A site that mixes greasy and charged side chains poses a double problem for a binder, which must cover the nonpolar surface closely without burying charges that find no partner. The target here was the ubiquinol-cytochrome C chaperone from Sphingomonadaceae, possibly a single domain of it, and the design was a helical minibinder of 85 residues. All structures were predicted, and every effect on binding was inferred from those models without measurement.

Target sequence: MRSIMAMVRPRRNDSAALYAALVAEARQRGWYLDGGVPDTLDGRFSVLSTVVAIAILRLESGGEEAVRSSVSLTESFIADMDVQMREEGFSDTSLGKQVRHMVGALATKVDRWRTTIAADGSWDESVAASIERGDHATEASSTFAAESLRRLHESLGGASDAAVIAGKFR

Starting binder sequence: MDELLEELSNADFGEMDPDELKSLLKKIKEALEEIDDSDDDDEESGELFIKYYALLVKAKIIIRRNPKKYKEAFEILNDDEEEEE

Modelled complex:
Amino acid sequence: MRSIMAMVRPRRNDSAALYAALVAEARQRGWYLDGGVPDTLDGRFSVLSTVVAIAILRLESGGEEAVRSSVSLTESFIADMDVQMREEGFSDTSLGKQVRHMVGALATKVDRWRTTIAADGSWDESVAASIERGDHATEASSTFAAESLRRLHESLGGASDAAVIAGKFR
Amino acid sequence: MDELLEELSNADFGEMDPDELKSLLKKIKEALEEIDDSDDDDEESGELFIKYYALLVKAKIIIRRNPKKYKEAFEILNDDEEEEE
Repeated sequence: MRSIMAMVRPRRNDSAALYAALVAEARQRGWYLDGGVPDTLDGRFSVLSTVVAIAILRLESGGEEAVRSSVSLTESFIADMDVQMREEGFSDTSLGKQVRHMVGALATKVDRWRTTIAADGSWDESVAASIERGDHATEASSTFAAESLRRLHESLGGASDAAVIAGKFR
Repeated sequence: MDELLEELSNADFGEMDPDELKSLLKKIKEALEEIDDSDDDDEESGELFIKYYALLVKAKIIIRRNPKKYKEAFEILNDDEEEEE
């Protein structure tokens, strides 16, 4: 009994501030104005899931608390997306399939960005694969998205584990 | 479920026994496959899937941070990433 309570507490505390900061990043209007992302459910999902994937990778490289936080972050993301899918009118009979789809999509993004960040090259192909493009998107839009993700990656890398977990990585 | 959560959630990442982590990884993957193979597509099956997926994520992180210590579990992860039928 006592160990179950300890397990749950660190997970809940670790994820809230970080996830809120990542949601705030994904809500920056620049993504939708300059980044060419359609302001639709799919467009917003593509940005948030990519931002979360990059944060997960940063946490994977950290100490024990950071790794625990990456697990909590994953759970927070999936749970929040599950709530949003229900608000969009998906029936209970389809929820399991949609959750598994979102989990698969996140896992794919994490693997892609692990390779992209480790490589010494352009992020353009990974941006194109990860971030939804609207009809108004241009080459400048893709450059904006790539630069925005590089800034996020650098900010996360330049912050301590504790700062990242607290959502203080700007 | 609670036992798996407790064991993995309490693990010190560099101190978990390699054989225990390998066994947990297999159990987690079997649980995810069982849920994925079932016709259940309701809220409870979705919630259960999320819980096991979070455990899978933690196991992968532990293994990837010290692949020499967890060599057998690491080999299991590499086989999965090749997407066997």

The binder faced the site mainly with its third helix, whose Phe49, Ile50, Tyr53 and Ile61 lay against the target's helices. An acidic loop just before that helix met the target around Gly96. Each step mutated the working design, meaning the best binder up to that point.

The first step was Asn10His + Glu43Asp. Asn10, in the binder's first helix, had no lasting contact, while Glu43, at the start of the third, formed a salt bridge with target Arg86. Predicted affinity was essentially unchanged, and the starting design stayed. His10 found no partner, the shorter Asp43 only grazed target Leu95, and binder Arg64 came to rest against target Arg114. The bridge seemed dispensable, unless the new contacts offset its loss.

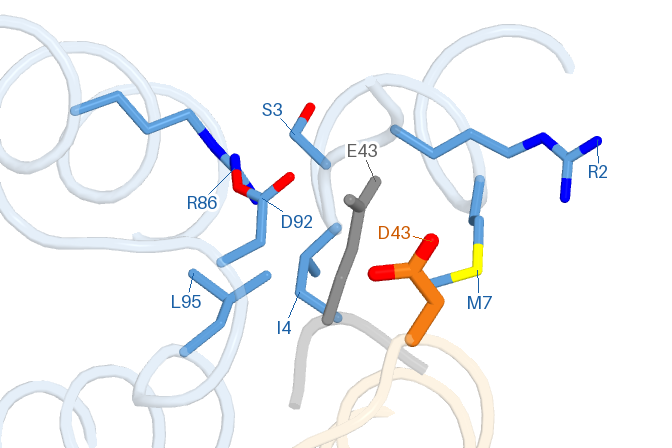
Glu43Asp near target Arg86, Asp92 and Leu95, with the old side chain in gray, the new one in orange and target residues in blue. Each close-up shows one of several predicted models, with close polar atoms joined by dashes; the text goes by what most predictions agree on, which may be fewer bonds.

Lys58Ile + Arg65Ser altered the far end of the third helix, where Lys58 brushed target Val71 and Arg65 hydrogen-bonded to the backbone of target Gly62. The calculation disfavored the pair, and it was dropped. The variant could not be placed reliably on the target. Serine was probably too short to reach that backbone, although Ile58 may have shared the blame.

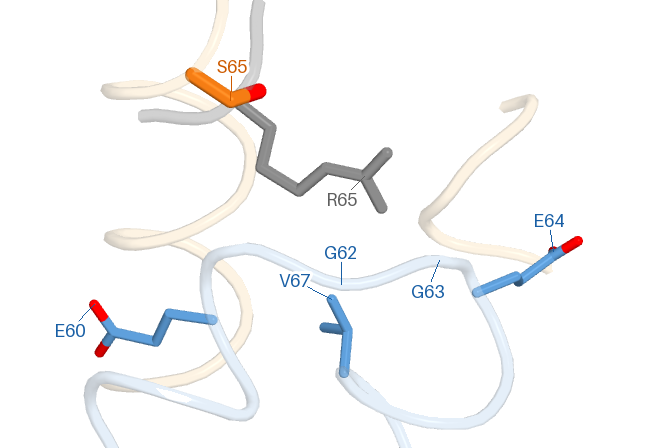
Arg65Ser, overlaid on the earlier design's pose, near target Glu60, Gly62 and Val67.

Val57Met changed a residue midway along the third helix that made only glancing contact with target Val71. This mutation was expected to enhance affinity greatly, and it entered the working design. Met57 packed against target Ser70, Val71 and Thr74. Its long, flexible side chain apparently filled space that valine had left empty.

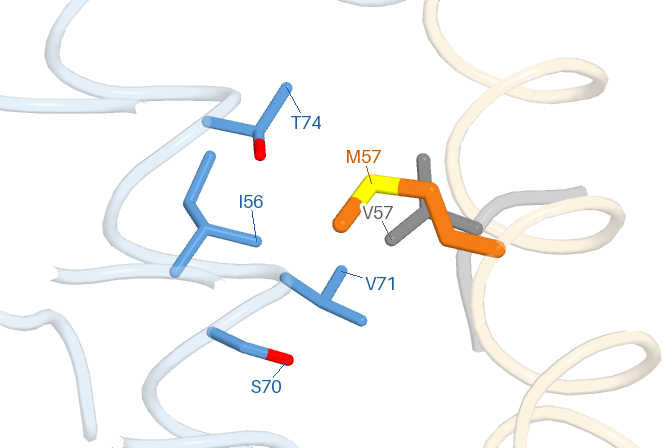
Val57Met among target Ile56, Ser70, Val71 and Thr74.

Next came Lys51Met + Arg64Val, both in the third helix. Lys51 had no persistent partner, and Arg64 sat near the like charge of target Arg114. By the model, the variant was far less likely to bind, so it was discarded. No dependable complex emerged. Removing an apparent repulsion had not sufficed, perhaps because two positive charges were taken from an acidic binder, or because valine suits helices poorly.

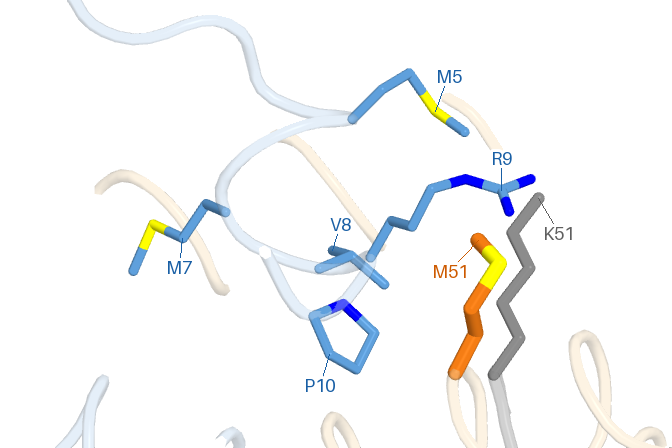
Lys51Met with target Met5, Met7, Val8, Arg9 and Pro10.

Asp42Ser fell in the acidic loop, where Asp42 shared a backbone-to-backbone hydrogen bond with target Gly96. The calculation had no real preference, and Asp42 was kept. Ser42 lightly touched target Asp92, Thr93 and Gly96, while binder Asp41 lost its backbone bond to target Leu95. The loop evidently tolerated some rearrangement.

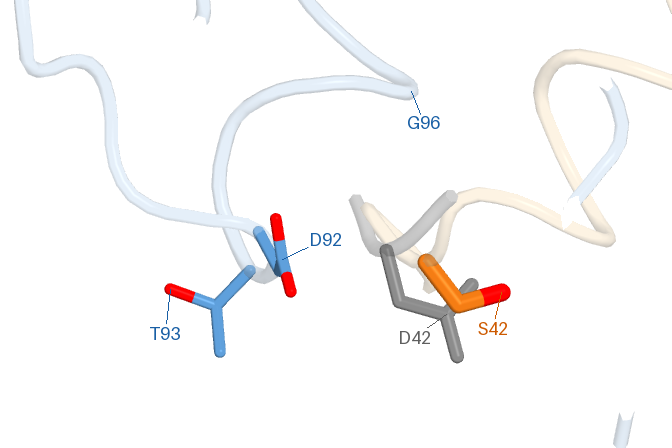
Asp42Ser beside target Asp92, Thr93 and Gly96.

Met57Leu replaced the side chain lying on target Ser70, Val71 and Thr74 with another hydrophobe of similar volume. A large reduction in affinity was expected, and methionine stayed. The model found no convincing placement for this binder. Shape therefore seemed to matter beyond greasiness: leucine is forked and has less reach, whereas methionine can bend into a narrow space.

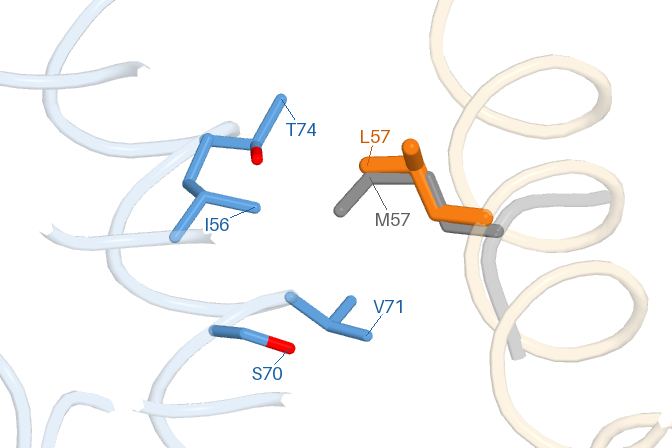
Met57Leu among target Ile56, Ser70, Val71 and Thr74.

Asp41Asn removed a charge from the loop. Asp41 had bonded to the backbone of target Leu95 and Gly96, leaned on target Lys97 and formed a salt bridge with target Arg100. The variant was about as likely to bind, by the model, and was not adopted. Asn41 kept the backbone bonds and the packing, and hydrogen-bonded to Arg100, so a neutral group of the same shape appeared sufficient.

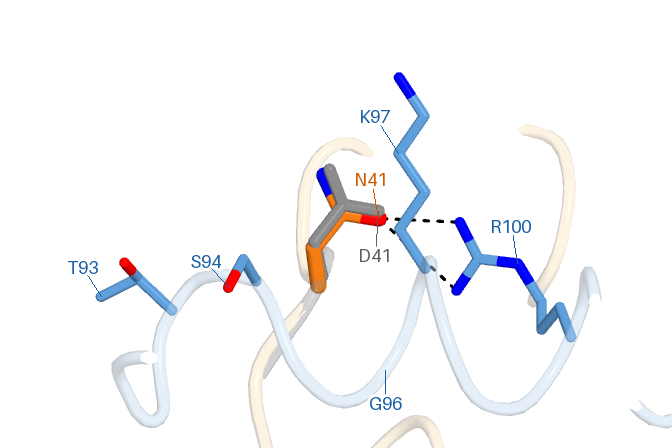
Asp41Asn near target Ser94, Gly96, Lys97 and Arg100.

Glu6Asp + Glu43Asp shortened two acidic side chains. Glu6, in the first helix, was away from the interface, while Glu43 now bridged to target Arg86 close to the target's acidic Asp82 and Asp92. This combination was expected to reduce affinity and was set aside. Asp43 retained the bridge and packed on target Leu95, but binder Asp41 lost its backbone bond to that leucine. Since Glu43Asp had been tolerated earlier, Asp6 may have weakened its helix, though the working design had also changed in between.

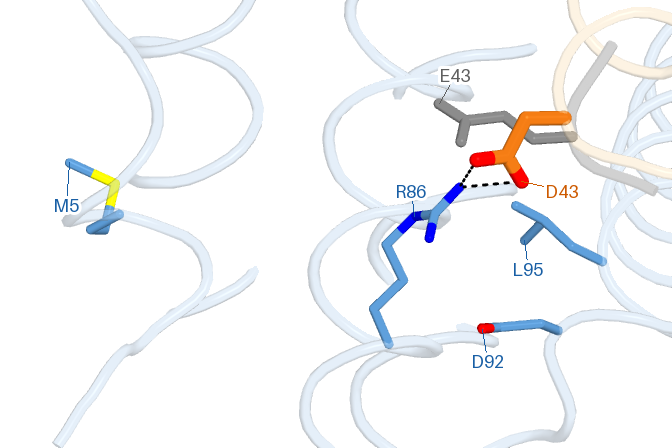
Glu43Asp with target Met5, Arg86, Asp92 and Leu95.

Glu44Ile changed a residue early in the third helix that had no regular contact with the target. It was disfavored by the calculation and was not kept. Ile44 gained no contact either, and binder Asp42 lost its backbone bond to target Gly96. That bond had gone without penalty in Asp42Ser, so the contacts did not fully explain the result.

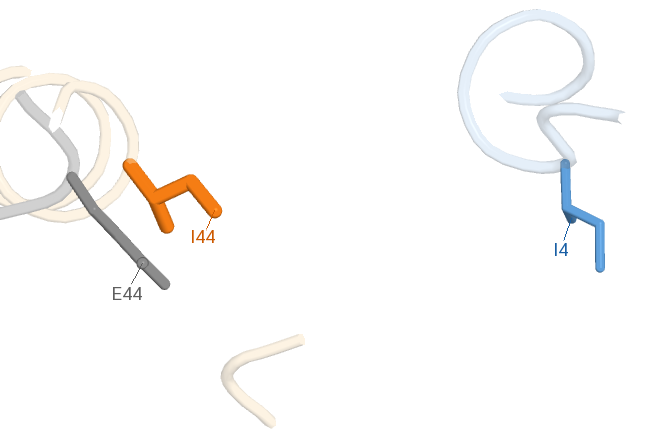
Glu44Ile near target Ile4.

The following step combined Asp12Asn + Ala54Gly. Asp12, in a loop, lay near the like charge of target Glu64, and Ala54, in the third helix, just reached target Val71 and Glu75. The model judged the variant more likely to bind, and both mutations were carried forward. Asn12 had no stable contact, and Gly54 grazed only Val71. Relief of repulsion or a closer approach of the helix could have explained the gain, but neither mutation was tried alone.

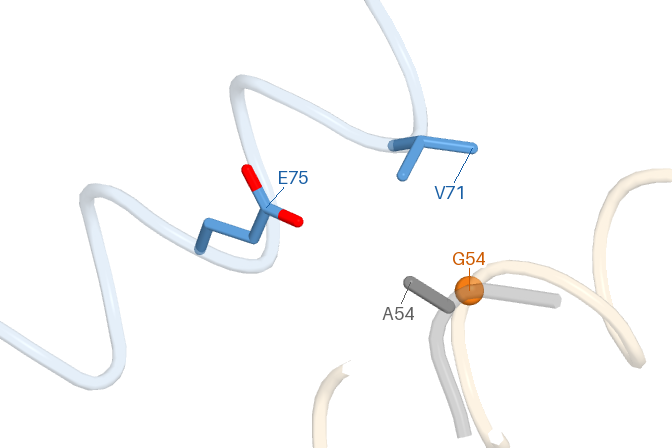
Ala54Gly facing target Val71 and Glu75.

Asp40Asn + Arg65Tyr involved opposite ends of the interface. The backbone of loop residue Asp40 hydrogen-bonded to target Arg100, and Arg65 bonded to the backbone of target Glu60 and Gly62. The calculation strongly disfavored the variant, leaving the working design as it was. Its position on the target was unresolved. A rigid phenol probably could not replace arginine's several donors, though losing a negative charge near Arg100 may also have counted.

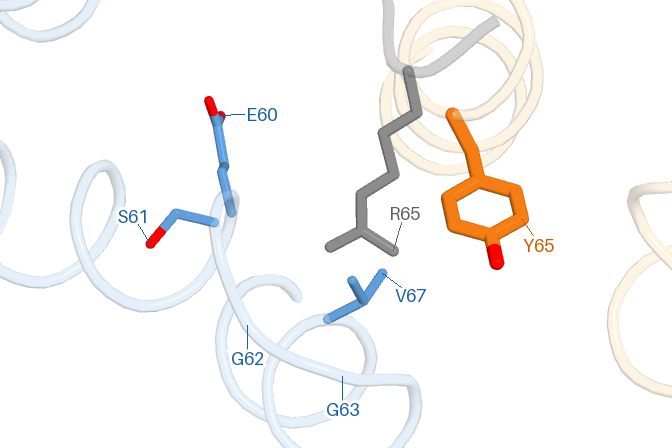
Arg65Tyr, overlaid on the earlier design's pose, near target Glu60, Ser61 and Gly62.

In Asp41Thr + Arg65Lys, the outgoing Asp41 rested on target Ser94 and bonded to the backbone of Leu95 and Gly96, while Arg65 held the backbone of target Glu60 and Gly62. Lower affinity was expected, and neither mutation was retained. Lys65 preserved both bonds. Thr41 kept the Gly96 bond, added one to the backbone of target Thr93 and packed on target Lys97, but it no longer bonded to Leu95, and binder Glu43 also left that leucine. The shifted loop was a plausible cause, although lysine could have been a weaker anchor.

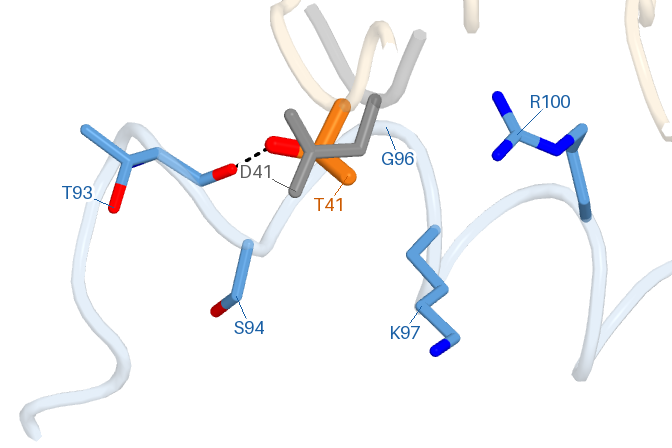
Asp41Thr beside target Thr93, Ser94, Gly96, Lys97 and Arg100.

Ile61Val + Glu85Gln trimmed a third-helix residue packed against target Glu60 and Val67 and neutralized the side chain at the binder's free C-terminus. The calculation favored this pair, and it joined the working design. Val61 kept the same partners, and Gln85 remained unengaged. A smaller side chain may have seated the helix better, or less negative charge may have helped; the contacts did not distinguish these possibilities.

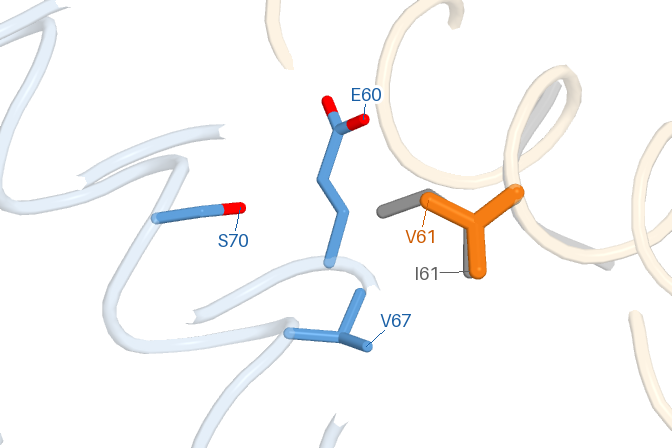
Ile61Val against target Glu60, Val67 and Ser70.

Glu81His, in the fourth helix, removed a carboxylate lying near target Asp111. Expected affinity hardly moved, so Glu81 remained. His81 made no lasting contact, suggesting that the repulsion had been weak, as is common between solvent-exposed charges.

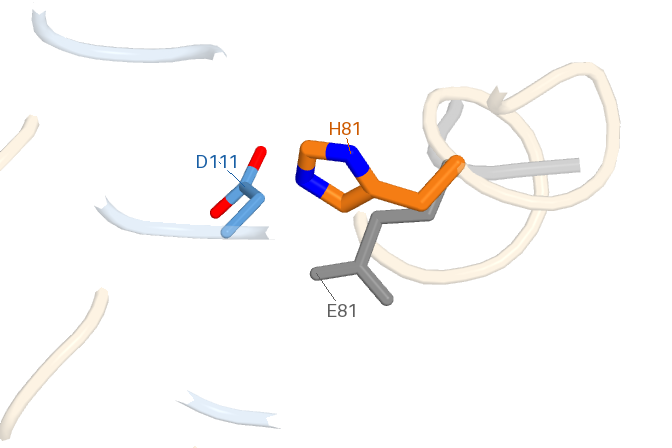
Glu81His near target Asp111.

Gly14Val + Glu84Ser changed two loop residues, neither of which engaged the target. By the model, binding was about equally likely, and the working design stood. The replacements also stayed clear of the target, which probably explained the indifference.

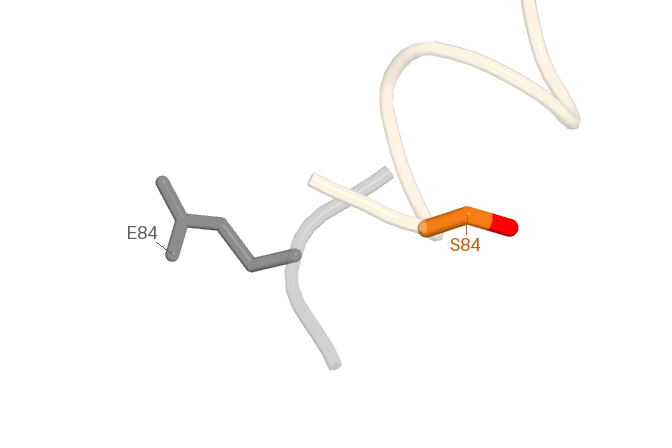
Glu84Ser, with the old binder overlaid on the new pose and no target residue close enough to draw.

Met57Ile + Arg64Lys returned to the third helix, where Met57 covered target Ser70, Val71 and Thr74, and Arg64 lay against target Arg114 despite their like charges. The variant was expected to lose much of its affinity and was rejected. It yielded no trustworthy complex. Branched isoleucine may have fitted poorly, as leucine seemed to, but lysine also lacks the flat guanidinium group that lets arginines stack, so either mutation could have been responsible.

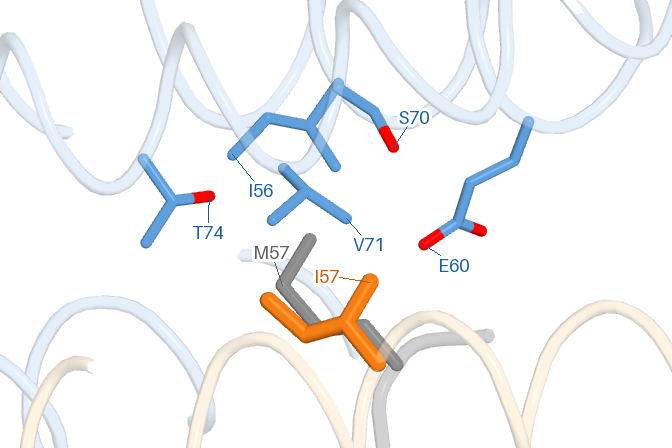
Met57Ile among target Ile56, Glu60, Ser70, Val71 and Thr74.

Glu81His + Glu84Ser removed two acids, one near target Asp111 and one without a partner. The calculation was indifferent, and neither was adopted. Neither new residue held a contact, consistent with these positions contributing little.

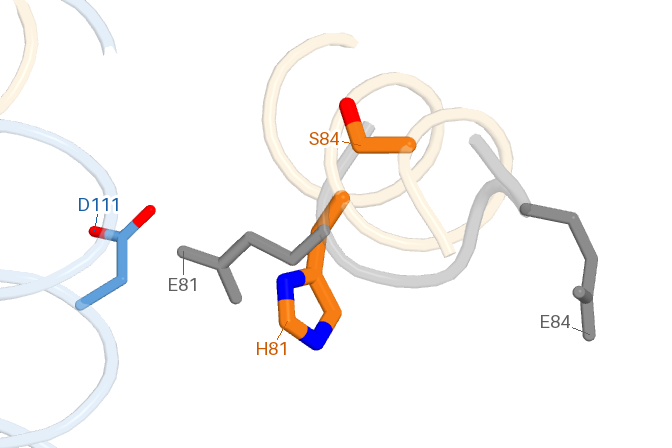
Glu81His + Glu84Ser, shown with target Asp111.

The best design overall thus carried Asp12Asn + Ala54Gly + Val57Met + Ile61Val + Glu85Gln. Its modelled interface was confident, and it was predicted to be far more likely to bind than the starting design.

Final binder sequence: MDELLEELSNANFGEMDPDELKSLLKKIKEALEEIDDSDDDDEESGELFIKYYGLLMKAKVIIRRNPKKYKEAFEILNDDEEEEQ

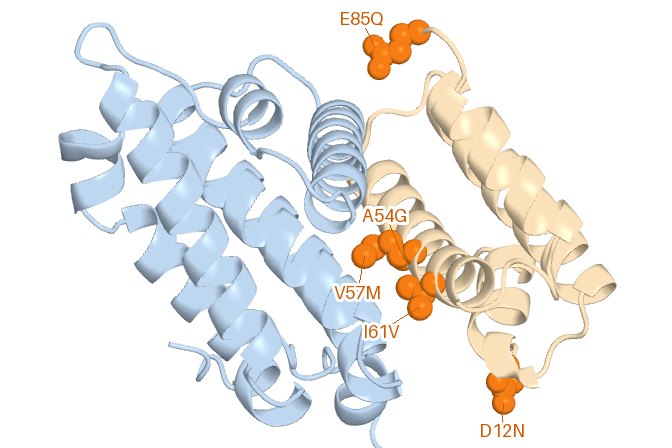
The whole final complex, with the target in pale blue, the binder in pale orange and side chains that differ from the start as orange spheres.

For this target, the predictions favored a binder helix with a closely fitted nonpolar face. The clearest requirement was a long, unbranched methionine at position 57, over target Ser70, Val71 and Thr74. Beside it, a compact Val61 covered target Glu60 and Val67, and Gly54 was accommodated, though both arrived with other mutations. Three binder residues, never varied, completed the face: Phe49 on target Arg100 and Val103, Ile50 on target Glu75, Ile78 and Val99, and Tyr53 on target Thr74, Val103 and Ala107.

Around that core, the preferred design had long basic side chains, with Lys51 bridging to target Glu75, Lys58 on target Val71, Arg64 against target Arg114, and Arg65 bonding to the backbone of target Glu60 and Gly62. Every variant that replaced one of these was disfavored, although none was changed alone. At the other end, binder Asp36 and Asp41 paired with target Arg100, and position 41, which also held the backbone of target Gly96, accepted asparagine as well. The calculations argued against leucine and probably isoleucine at position 57, against isoleucine at the non-contacting position 44, and against assuming that every pair of like charges needed removal.